Designing a minibinder against a HigA family antidote protein

The target is a bacterial addiction module antidote protein of the HigA family.

Target sequence: MRKKRLEAIHPGEVLLEEFLKPMDLSQNRLALDISVPPRRINEIVLGKRSITADTALRLSAYFGTSARFWMGLQSQYDLDVKAAELGNRLTREVNPRENANRKDGRRPGRKQQVA

Starting binder sequence: GVLAELDAKMDPIFQKADRLVARLVKETGNPALKEEVDDLLDAGFFALEQEFFAALEKVKGDEEAQYAVVDEYLAKSDKHVDDTVEEARKAN

This is the structural model for those sequences.
């Protein structure tokens, strides 16, 4: 069954499913090896904690990825979550620069909520 | 092996920490306390983990002793949660 809507993918899911599980690596072992508290790894894996630059550097050094790989996953997650939260607010609250300074100004039209 | 299911056994301890910290913040009305207590919890978890792996190394090759080390680590981690939150409650 396919999802009706794309879910935001937390980088912790990628860490768990694409790294820890295939390598049979426990969260405690990872935490020890990169010198962070095990609760932080647990929270990242559960989607409760963001990957910071510090953690991204540690993970990249440990797994041989780039730090930008982890930061990119986090950035995409943050954008997906915020976009869902904002919904129509982005269109209502932001006047694109192309429309700024128009003589008649920007007005909500009859179709502003459909797009 | 002795590390099998360790993640699953640690999960409820971390979930308990989350619940107790949230309750403490609500009871005291002090949202800054969350970060302070989380930092104390994490410092303790970090130290306990280092002690744990050092202890495991000392009993390498003795599976029964390794399970005992795991059980002690779990017990200490659980107690650490209780002690840390209670000390923060007394201070606030």
């Amino acid at each position: 069954m396919r999802k009706k809507r794309l879910e935001a993918i937390h980088p912790g899911e990628v860490l768990l499913e694409e790294f820890l599980k295939p390598m049979d690596l426990s969260q405690n072992r990872l935490a020890l090896d990169i010198s962070v508290p095990p609760r932080r790894i647990n929270e990242i894996v559960l989607g409760k904690r963001s990957i910071t630059a510090d953690t991204a550097l540690r993970l990249s050094a440990y797994f041989g990825t780039s730090a930008r790989f982890w930061m990119g996953l986090q950035s995409q997650y943050d954008l997906d979550v915020k976009a869902a939260e904002l919904g129509n607010r982005l269109t209502r609250e932001v006047n694109p620069r192309e429309n700024a300074n128009r003589k008649d100004g920007r007005r909500p039209g009859r179709k502003q909520q459909v797009a | 092996g002795v590390l099998a299911e360790l993640d699953a056994k640690m999960d409820p301890i971390f979930q308990k920490a989350d619940r107790l910290v949230a309750r403490l913040v609500k009871e005291t009305g002090n949202p800054a306390l969350k970060e302070e207590v989380d930092d104390l919890l994490d410092a303790g978890f970090f130290a306990l983990e280092q002690e744990f792996f050092a202890a495991l190394e000392k009993v390498k090759g003795d599976e029964e002793a390794q399970y005992a080390v795991v059980d002690e680590y779990l017990a200490k981690s659980d107690k650490h949660v209780d002690d840390t939150v209670e000390e923060a409650r007394k201070a606030n």

All structures here are predictions, and each change in binding is a computational model's judgment of those structures rather than a measurement.

The first candidate puts glutamine in place of the binder's Asp7 and valine in place of Phe45. Computed binding goes down sharply. In the starting design, Asp7 rests against target Ser26 and Gln27 and hydrogen bonds to the Gln27 backbone, while Phe45 covers target Pro38 and Arg39. The candidate cannot be placed reliably on the target, so its contacts are unknown, but valine is probably too small to fill in for the ring.

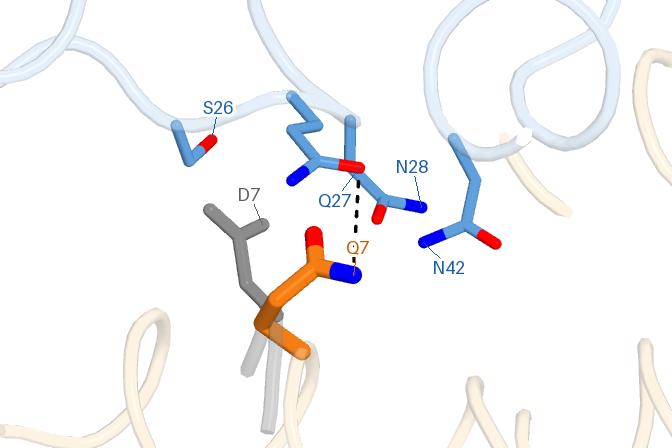
Glutamine in place of binder Asp7, with the old side chain gray, the new one orange, and target Ser26, Gln27, Asn28 and Asn42 blue. Dashes in these pictures mark polar contacts in a single prediction; only those that persist from model to model count as bonds in the text.

Isoleucine in place of binder Leu6, with glutamine in place of Asp11, is predicted to be helpful. Leu6 lies against target Asn28, whereas isoleucine only grazes that residue and Ser26. Glutamine keeps the hydrogen bond that Asp11 makes to target Asn42. A longer, neutral side chain may suit that bond, although the contacts do not really explain the gain. Both replacements are carried forward into the parent sequence, the best design so far, on which new candidates are built.

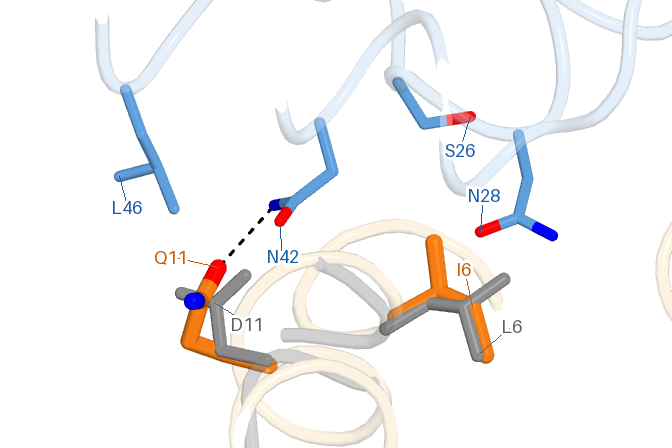
Isoleucine in place of binder Leu6 and glutamine in place of Asp11, beside target Ser26, Asn28, Asn42 and Leu46.

With leucine in place of binder Asp18 and tyrosine in place of Phe45, the result is computed to be very unfavorable. No dependable bound structure emerges. Asp18 forms salt bridges with target Arg39 and Lys48, which leucine cannot do, and this may outweigh any relief of repulsion from target Glu43. Tyrosine also adds a hydroxyl to the ring that meets target Pro38 and Arg39.

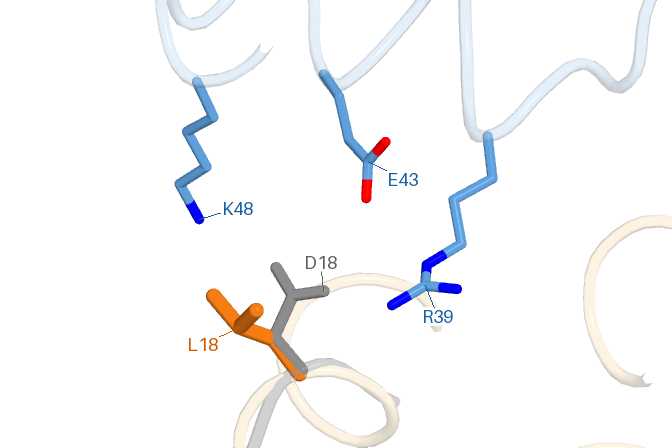
Leucine in place of binder Asp18, overlaid on the parent's pose near target Arg39, Glu43 and Lys48.

The next candidate has aspartate in place of binder Leu41 and phenylalanine in place of Gln50, and computed binding goes down. Asp41 turns a marginal contact with target Arg39 into a salt bridge, but binder Asp42 loses its own bridge to that arginine. Phe50, like the glutamine, only brushes target Leu32, and binder Glu49 loses its hydrogen bonds to target Asn28 and the Leu32 backbone. The added acid appears to compete with an existing one for the same partner.

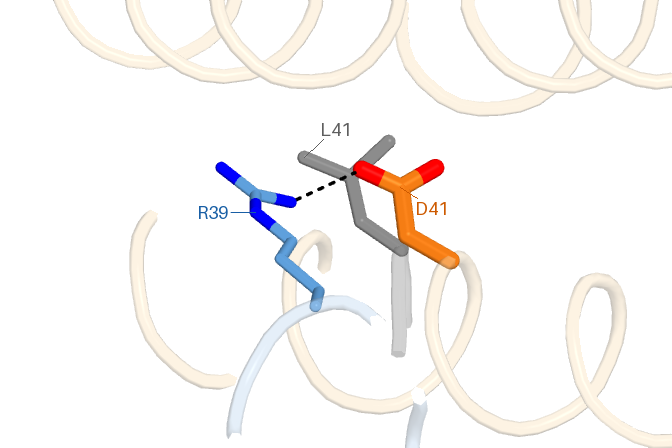
Aspartate in place of binder Leu41, beside target Arg39.

Alanine in place of binder Gln11 and methionine in place of Phe14 are together predicted to be very harmful. The model finds no convincing placement for this binder. Alanine cannot supply the side-chain hydrogen bond to target Asn42, and flexible methionine may be a poor substitute for a flat ring lying across target Pro38, Arg39 and Asn42.

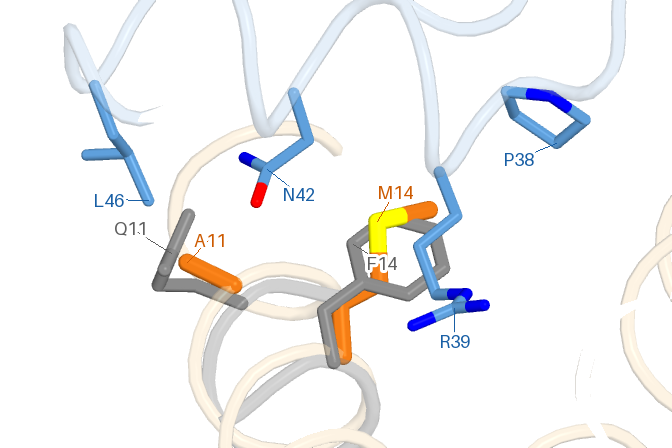
Alanine in place of binder Gln11 and methionine in place of Phe14, with target Pro38, Arg39, Asn42 and Leu46.

When the binder takes phenylalanine in place of both Leu3 and Leu41, along with glutamine in place of Asp42, computed binding goes down steeply. The new rings add little, with Phe3 skimming target Ser26 and Phe41 as loosely in touch with target Arg39 as the leucine. Gln42 lies against target Pro37 and Arg39 but lacks the salt bridges that Asp42 makes to target Arg39 and Arg40 in this parent sequence. The missing charge is the likeliest cause.

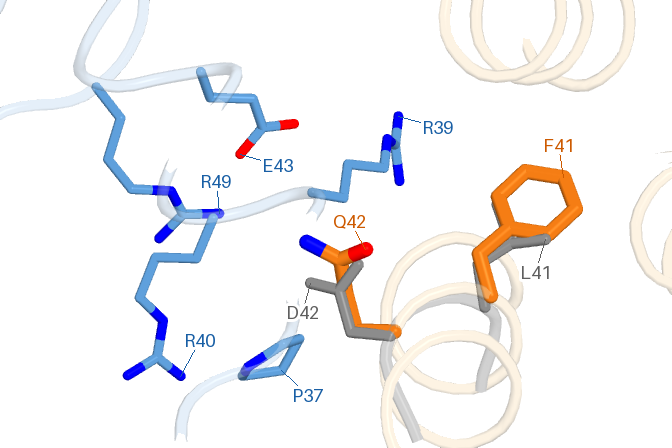
Glutamine in place of binder Asp42 and phenylalanine in place of Leu41, near target Pro37, Arg39 and Arg40.

Another candidate combines asparagine in place of binder Gln11, arginine in place of Phe46 and leucine in place of Glu49. The set is predicted to be harmless, with no real gain. Asn11 still hydrogen bonds to target Asn42. Arg46 trades the ring's contact with target Ser35, Val36 and Pro37 for contact with Ser35 and a hydrogen bond to its backbone. Leu49 gives up the glutamate's hydrogen bonds but stays against target Asn28, Leu32 and Pro38 and adds Ala31, while binder Asp42 settles against target Arg39. Gains and losses may cancel, and the parent sequence stays as it is.

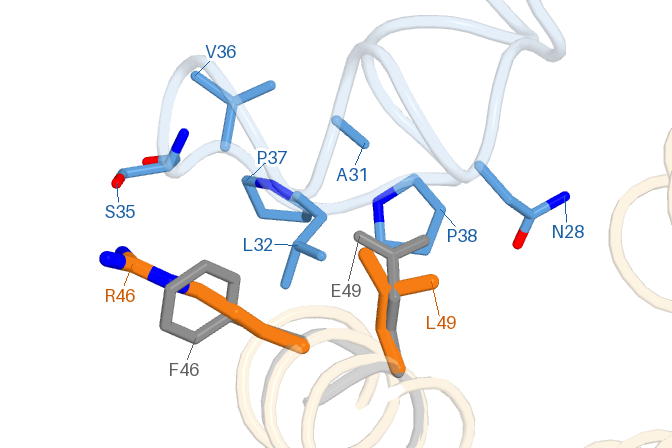
Arginine in place of binder Phe46 and leucine in place of Glu49, among target Asn28, Ala31, Leu32 and Ser35 through Pro38.

Arginine in place of binder Ile6, paired with asparagine in place of Tyr73, is computed to be unfavorable. Arg6 reaches target Asn28 and hydrogen bonds to it, as binder Asp7 and the Leu3 backbone now also do. However, the short Asn73 loses the tyrosine's bond to Asn28, and binder Glu49 no longer bonds to target Asn28 or Leu32. New hydrogen bonds from the first helix apparently fail to make up for the disturbance to the other helices.

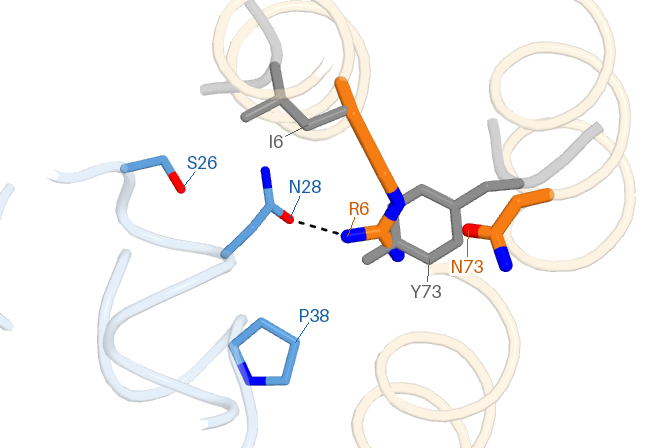
Arginine in place of binder Ile6 and asparagine in place of Tyr73, around target Ser26, Asn28 and Pro38.

With isoleucine in place of binder Asp7, threonine in place of Phe14 and glutamine in place of Leu41, computed binding goes far down. The bound arrangement is too uncertain to read. Leu41 has only a glancing contact with target Arg39, so suspicion falls mainly on losing the aspartate's bond to the target Gln27 backbone and the ring's broad contact around target Pro38.

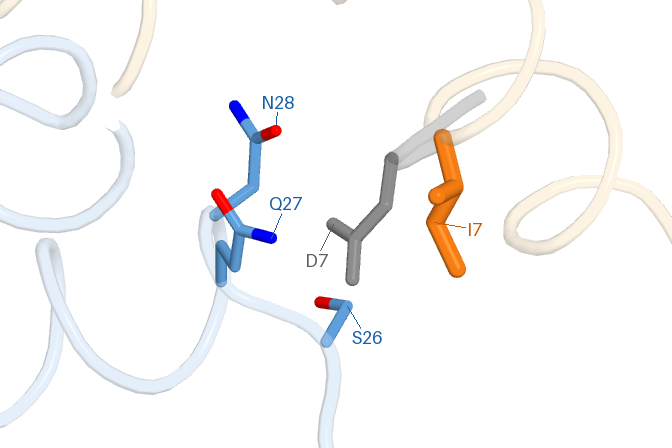
Isoleucine in place of binder Asp7, superimposed on the parent's pose beside target Ser26, Gln27 and Asn28.

A candidate with alanine in place of binder Gln11, methionine in place of Phe14 and alanine in place of Leu33 is predicted to be highly harmful. It yields no trustworthy complex. Leu33 has no lasting contact with the target in the parent sequence, and trimming it does not rescue the other two replacements, which already fare badly as a pair.

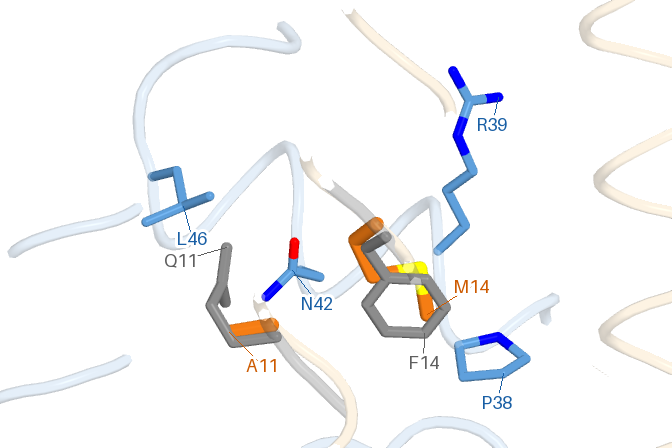
Methionine in place of binder Phe14 and alanine in place of Gln11, facing target Pro38, Arg39, Asn42 and Leu46.

Histidine in place of binder Asp7 and tyrosine in place of Asp42 are computed to be strongly unfavorable together. The binder has no clear predicted position. Both replacements exchange a small acid for a ring, and at position 42 this removes the charge that pairs with target Arg39 and Arg40 and may also crowd target Pro37.

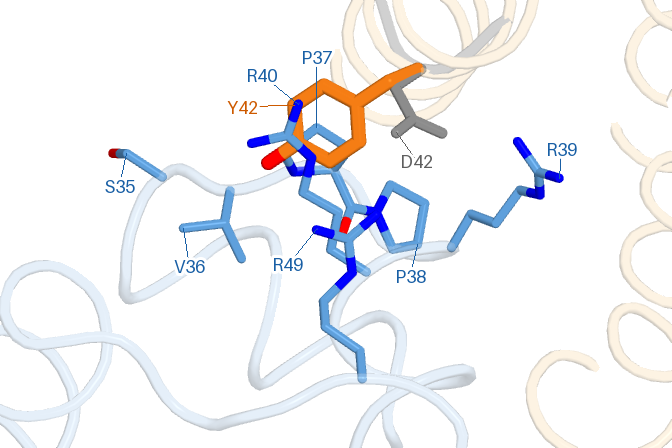
Tyrosine in place of binder Asp42, overlaid on the parent's pose near target Pro37, Arg39 and Arg40.

Next come glutamate in place of binder Ala17, glutamine in place of Glu49 and asparagine in place of Tyr73. Computed binding goes down heavily, and no reliable contacts can be assigned. In the parent sequence, Glu49 and Tyr73 both hydrogen bond to target Asn28, so changing them together may unsettle that site. Glu17 could also contribute, since it adds an acid near target Arg39, which already has acidic partners.

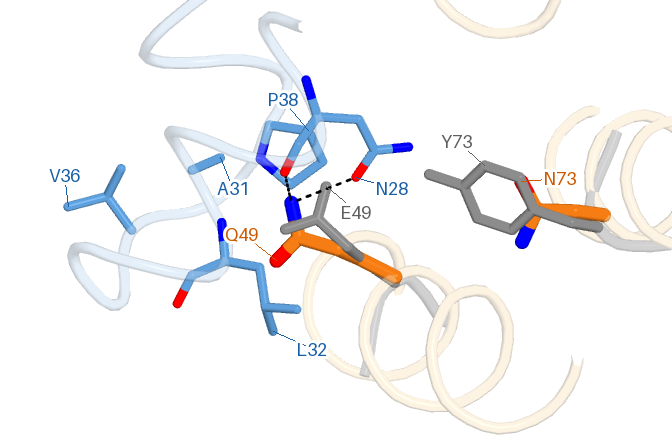
Glutamine in place of binder Glu49 and asparagine in place of Tyr73, near target Asn28, Leu32 and Pro38.

Putting leucine in place of binder Asp7, serine in place of Gln11 and tyrosine in place of Asp42 is predicted to be severely harmful. Without a credible structure, only the old contacts offer clues. Leucine's side chain cannot hydrogen bond to the target Gln27 backbone, serine may fall short of target Asn42, and tyrosine offers no charge to the target's arginines.

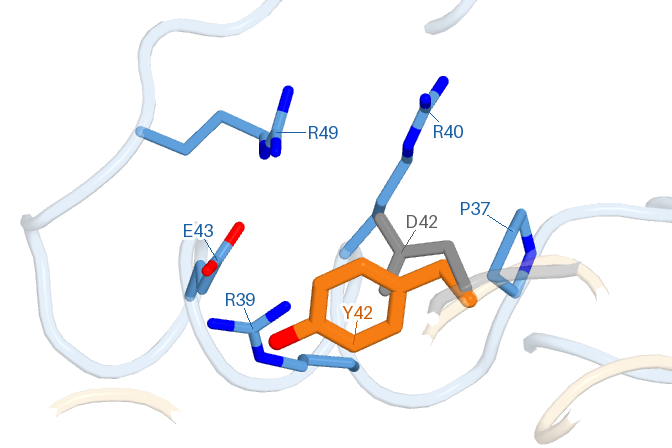
Tyrosine in place of binder Asp42, set on the parent's pose with target Pro37, Arg39, Arg40, Glu43 and Arg49.

For histidine in place of binder Asp7 with arginine in place of Phe14, computed binding goes down by a wide margin. The model cannot settle on a complex. Arginine would bring positive charge to where the phenylalanine touches target Arg39, making repulsion plausible, and histidine may not match the aspartate's fit beside target Ser26 and Gln27.

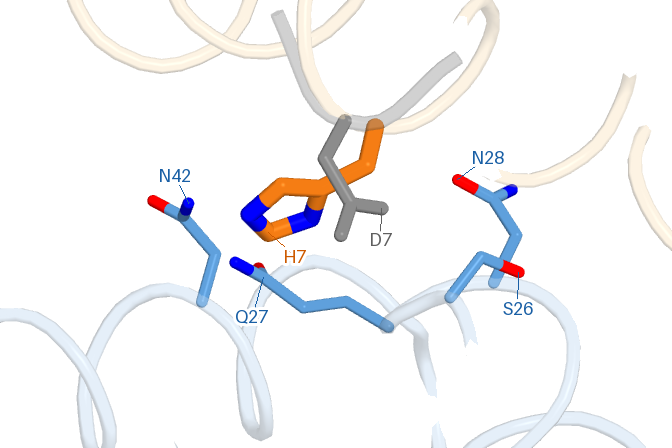
Histidine in place of binder Asp7, laid over the parent's pose near target Ser26, Gln27, Asn28 and Asn42.

The next candidate has alanine in place of binder Leu40, asparagine in place of Glu49 and leucine in place of His80. Computed binding goes up sharply. Glu49 divides its hydrogen bonds between target Asn28 and the Leu32 backbone. The shorter Asn49 leaves Leu32 and bonds to both the side chain and the backbone of Asn28, while still resting against that residue and target Pro38. An amide can both donate and accept hydrogen bonds, which plausibly suits this partner.

Binder positions 40 and 80 make no consistent target contact before or after, but they could influence how the helices sit together, so the gain cannot be assigned to Asn49 alone. All three replacements enter the parent sequence.

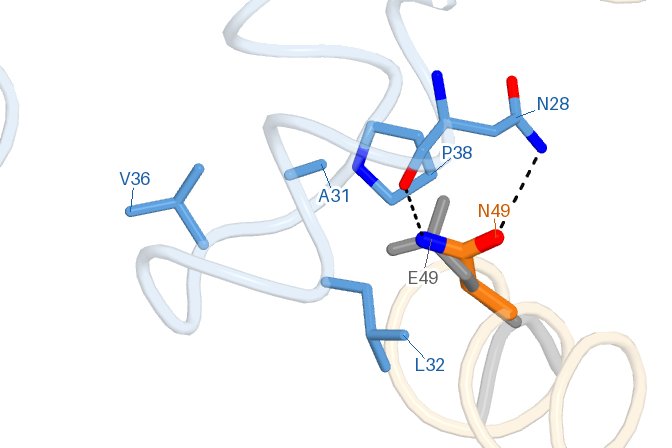
Asparagine in place of binder Glu49, with target Asn28, Ala31, Leu32, Val36 and Pro38.

Lysine in place of binder Phe14, with histidine in place of both Asp18 and Asn49, is computed to be highly unfavorable. Where this binder would sit is unclear. Adding a positive charge and removing a negative one probably spoils the match with target Arg39 and Lys48, and the bulkier His49 may not reproduce the asparagine's bonds to target Asn28.

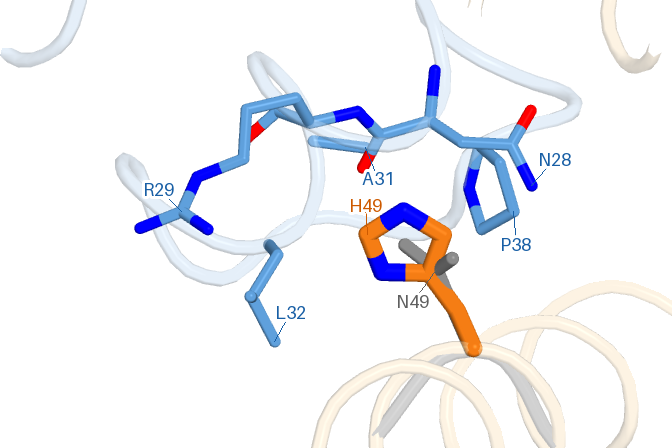
Histidine in place of binder Asn49, superimposed on the parent's pose near target Asn28, Leu32 and Pro38.

With tryptophan in place of binder Ala17 and valine in place of Asn49, computed binding goes down. Trp17 leans on target Arg39, which alanine hardly reaches, but binder Asp42 and Phe45 lose their respective salt bridge and packing with that arginine, and binder Lys34 comes near its like charge. Binder Phe46 also slips off target Pro37. Val49 touches target Asn28, Leu32 and Pro38 without hydrogen bonding. New packing by binder Gln50 on target Leu32 and binder Tyr73 on target Asn28 seems too little to compensate.

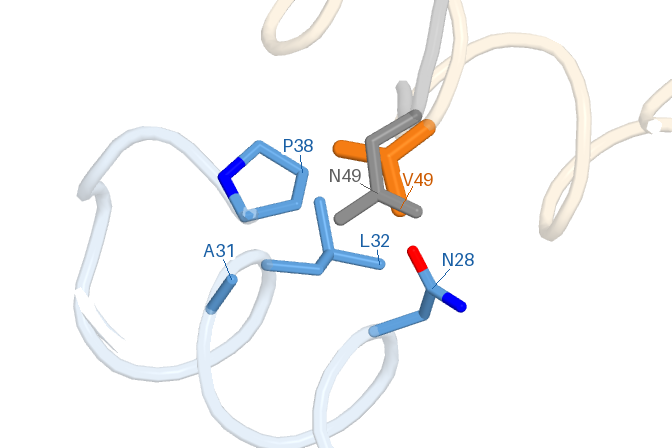
Valine in place of binder Asn49, beside target Asn28, Ala31, Leu32 and Pro38.

Aspartate in place of binder Gln11, glutamine in place of Asp18 and valine in place of Phe45 are jointly predicted to be very harmful. No firm structure results. Asp11 is the starting residue and bonds to target Asn42 in that design, so the likelier causes are the loss of the acid facing target Arg39 and Lys48 and of the ring covering target Pro38 and Arg39.

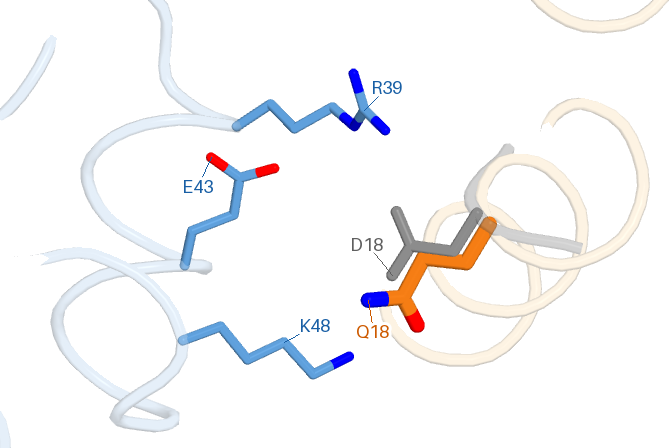
Glutamine in place of binder Asp18, overlaid on the parent's pose with target Arg39, Glu43 and Lys48.

A candidate carrying glutamate in place of binder Asp7, tyrosine in place of Gln11 and threonine in place of Phe14 is computed to be strongly unfavorable. Its placement is unresolved. Glutamate keeps the charge but may overshoot the target Gln27 backbone, tyrosine may be too large beside target Asn42, and threonine has much less surface than phenylalanine. These effects cannot be separated.

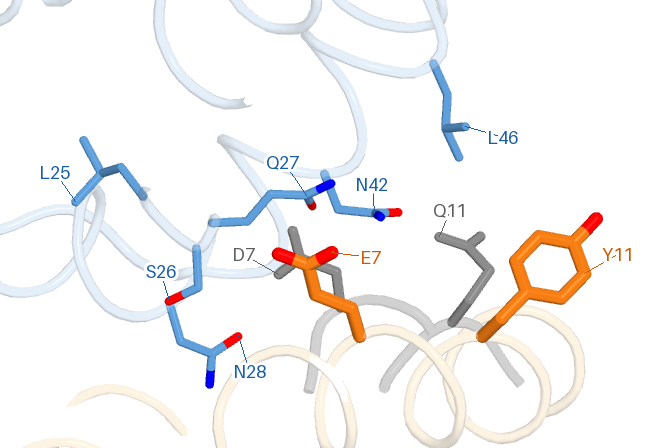
Glutamate in place of binder Asp7 and tyrosine in place of Gln11, set on the parent's pose near target Ser26, Gln27, Asn42 and Leu46.

The best design overall has isoleucine in place of Leu6, glutamine in place of Asp11, alanine in place of Leu40, asparagine in place of Glu49 and leucine in place of His80. Its computed binding is far above that of the starting design, and its interface is predicted with confidence.

Final binder sequence: GVLAEIDAKMQPIFQKADRLVARLVKETGNPALKEEVDDALDAGFFALNQEFFAALEKVKGDEEAQYAVVDEYLAKSDKLVDDTVEEARKAN

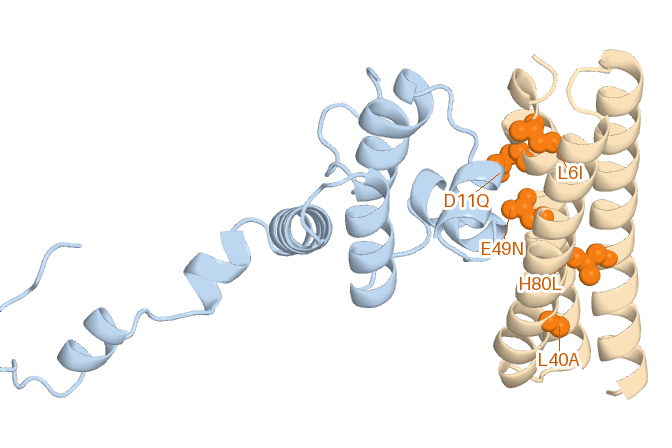
The whole final complex, with the target pale blue, the binder pale orange, and side chains that differ from the start as orange spheres.

Against this target, the predictions favor a binder that surrounds target Arg39 with acids and covers the neighboring surface with aromatic rings. Binder Asp18, Asp38 and Asp42 form salt bridges with Arg39, and Asp18 also reaches target Lys48. Binder Phe14 and Phe45 lie on target Pro38 and Arg39, Phe46 on target Ser35 through Pro37, and Phe53 on target Asn28, Arg29 and Leu32. Every candidate that replaces Phe14, Asp18, Asp42 or Phe45 loses much computed binding, though always alongside other replacements. Arginine at binder position 46 is tolerated in one combination, and Asp38 and Phe53 are untested.

The predictions also favor well-matched polar side chains on the binder: aspartate at 7 for the target Gln27 backbone, an amide at 11 for target Asn42, and asparagine at 49 with tyrosine at 73 for target Asn28. Position 49 has some latitude, since leucine is tolerated there in one combination. The changes to avoid, by these predictions, are shrinking the central rings, removing the interface aspartates or Tyr73, and bringing positive charge toward target Arg39. Extra acid or bulk beside that arginine also calls for caution, because the new modelled contacts there come with the loss of existing ones.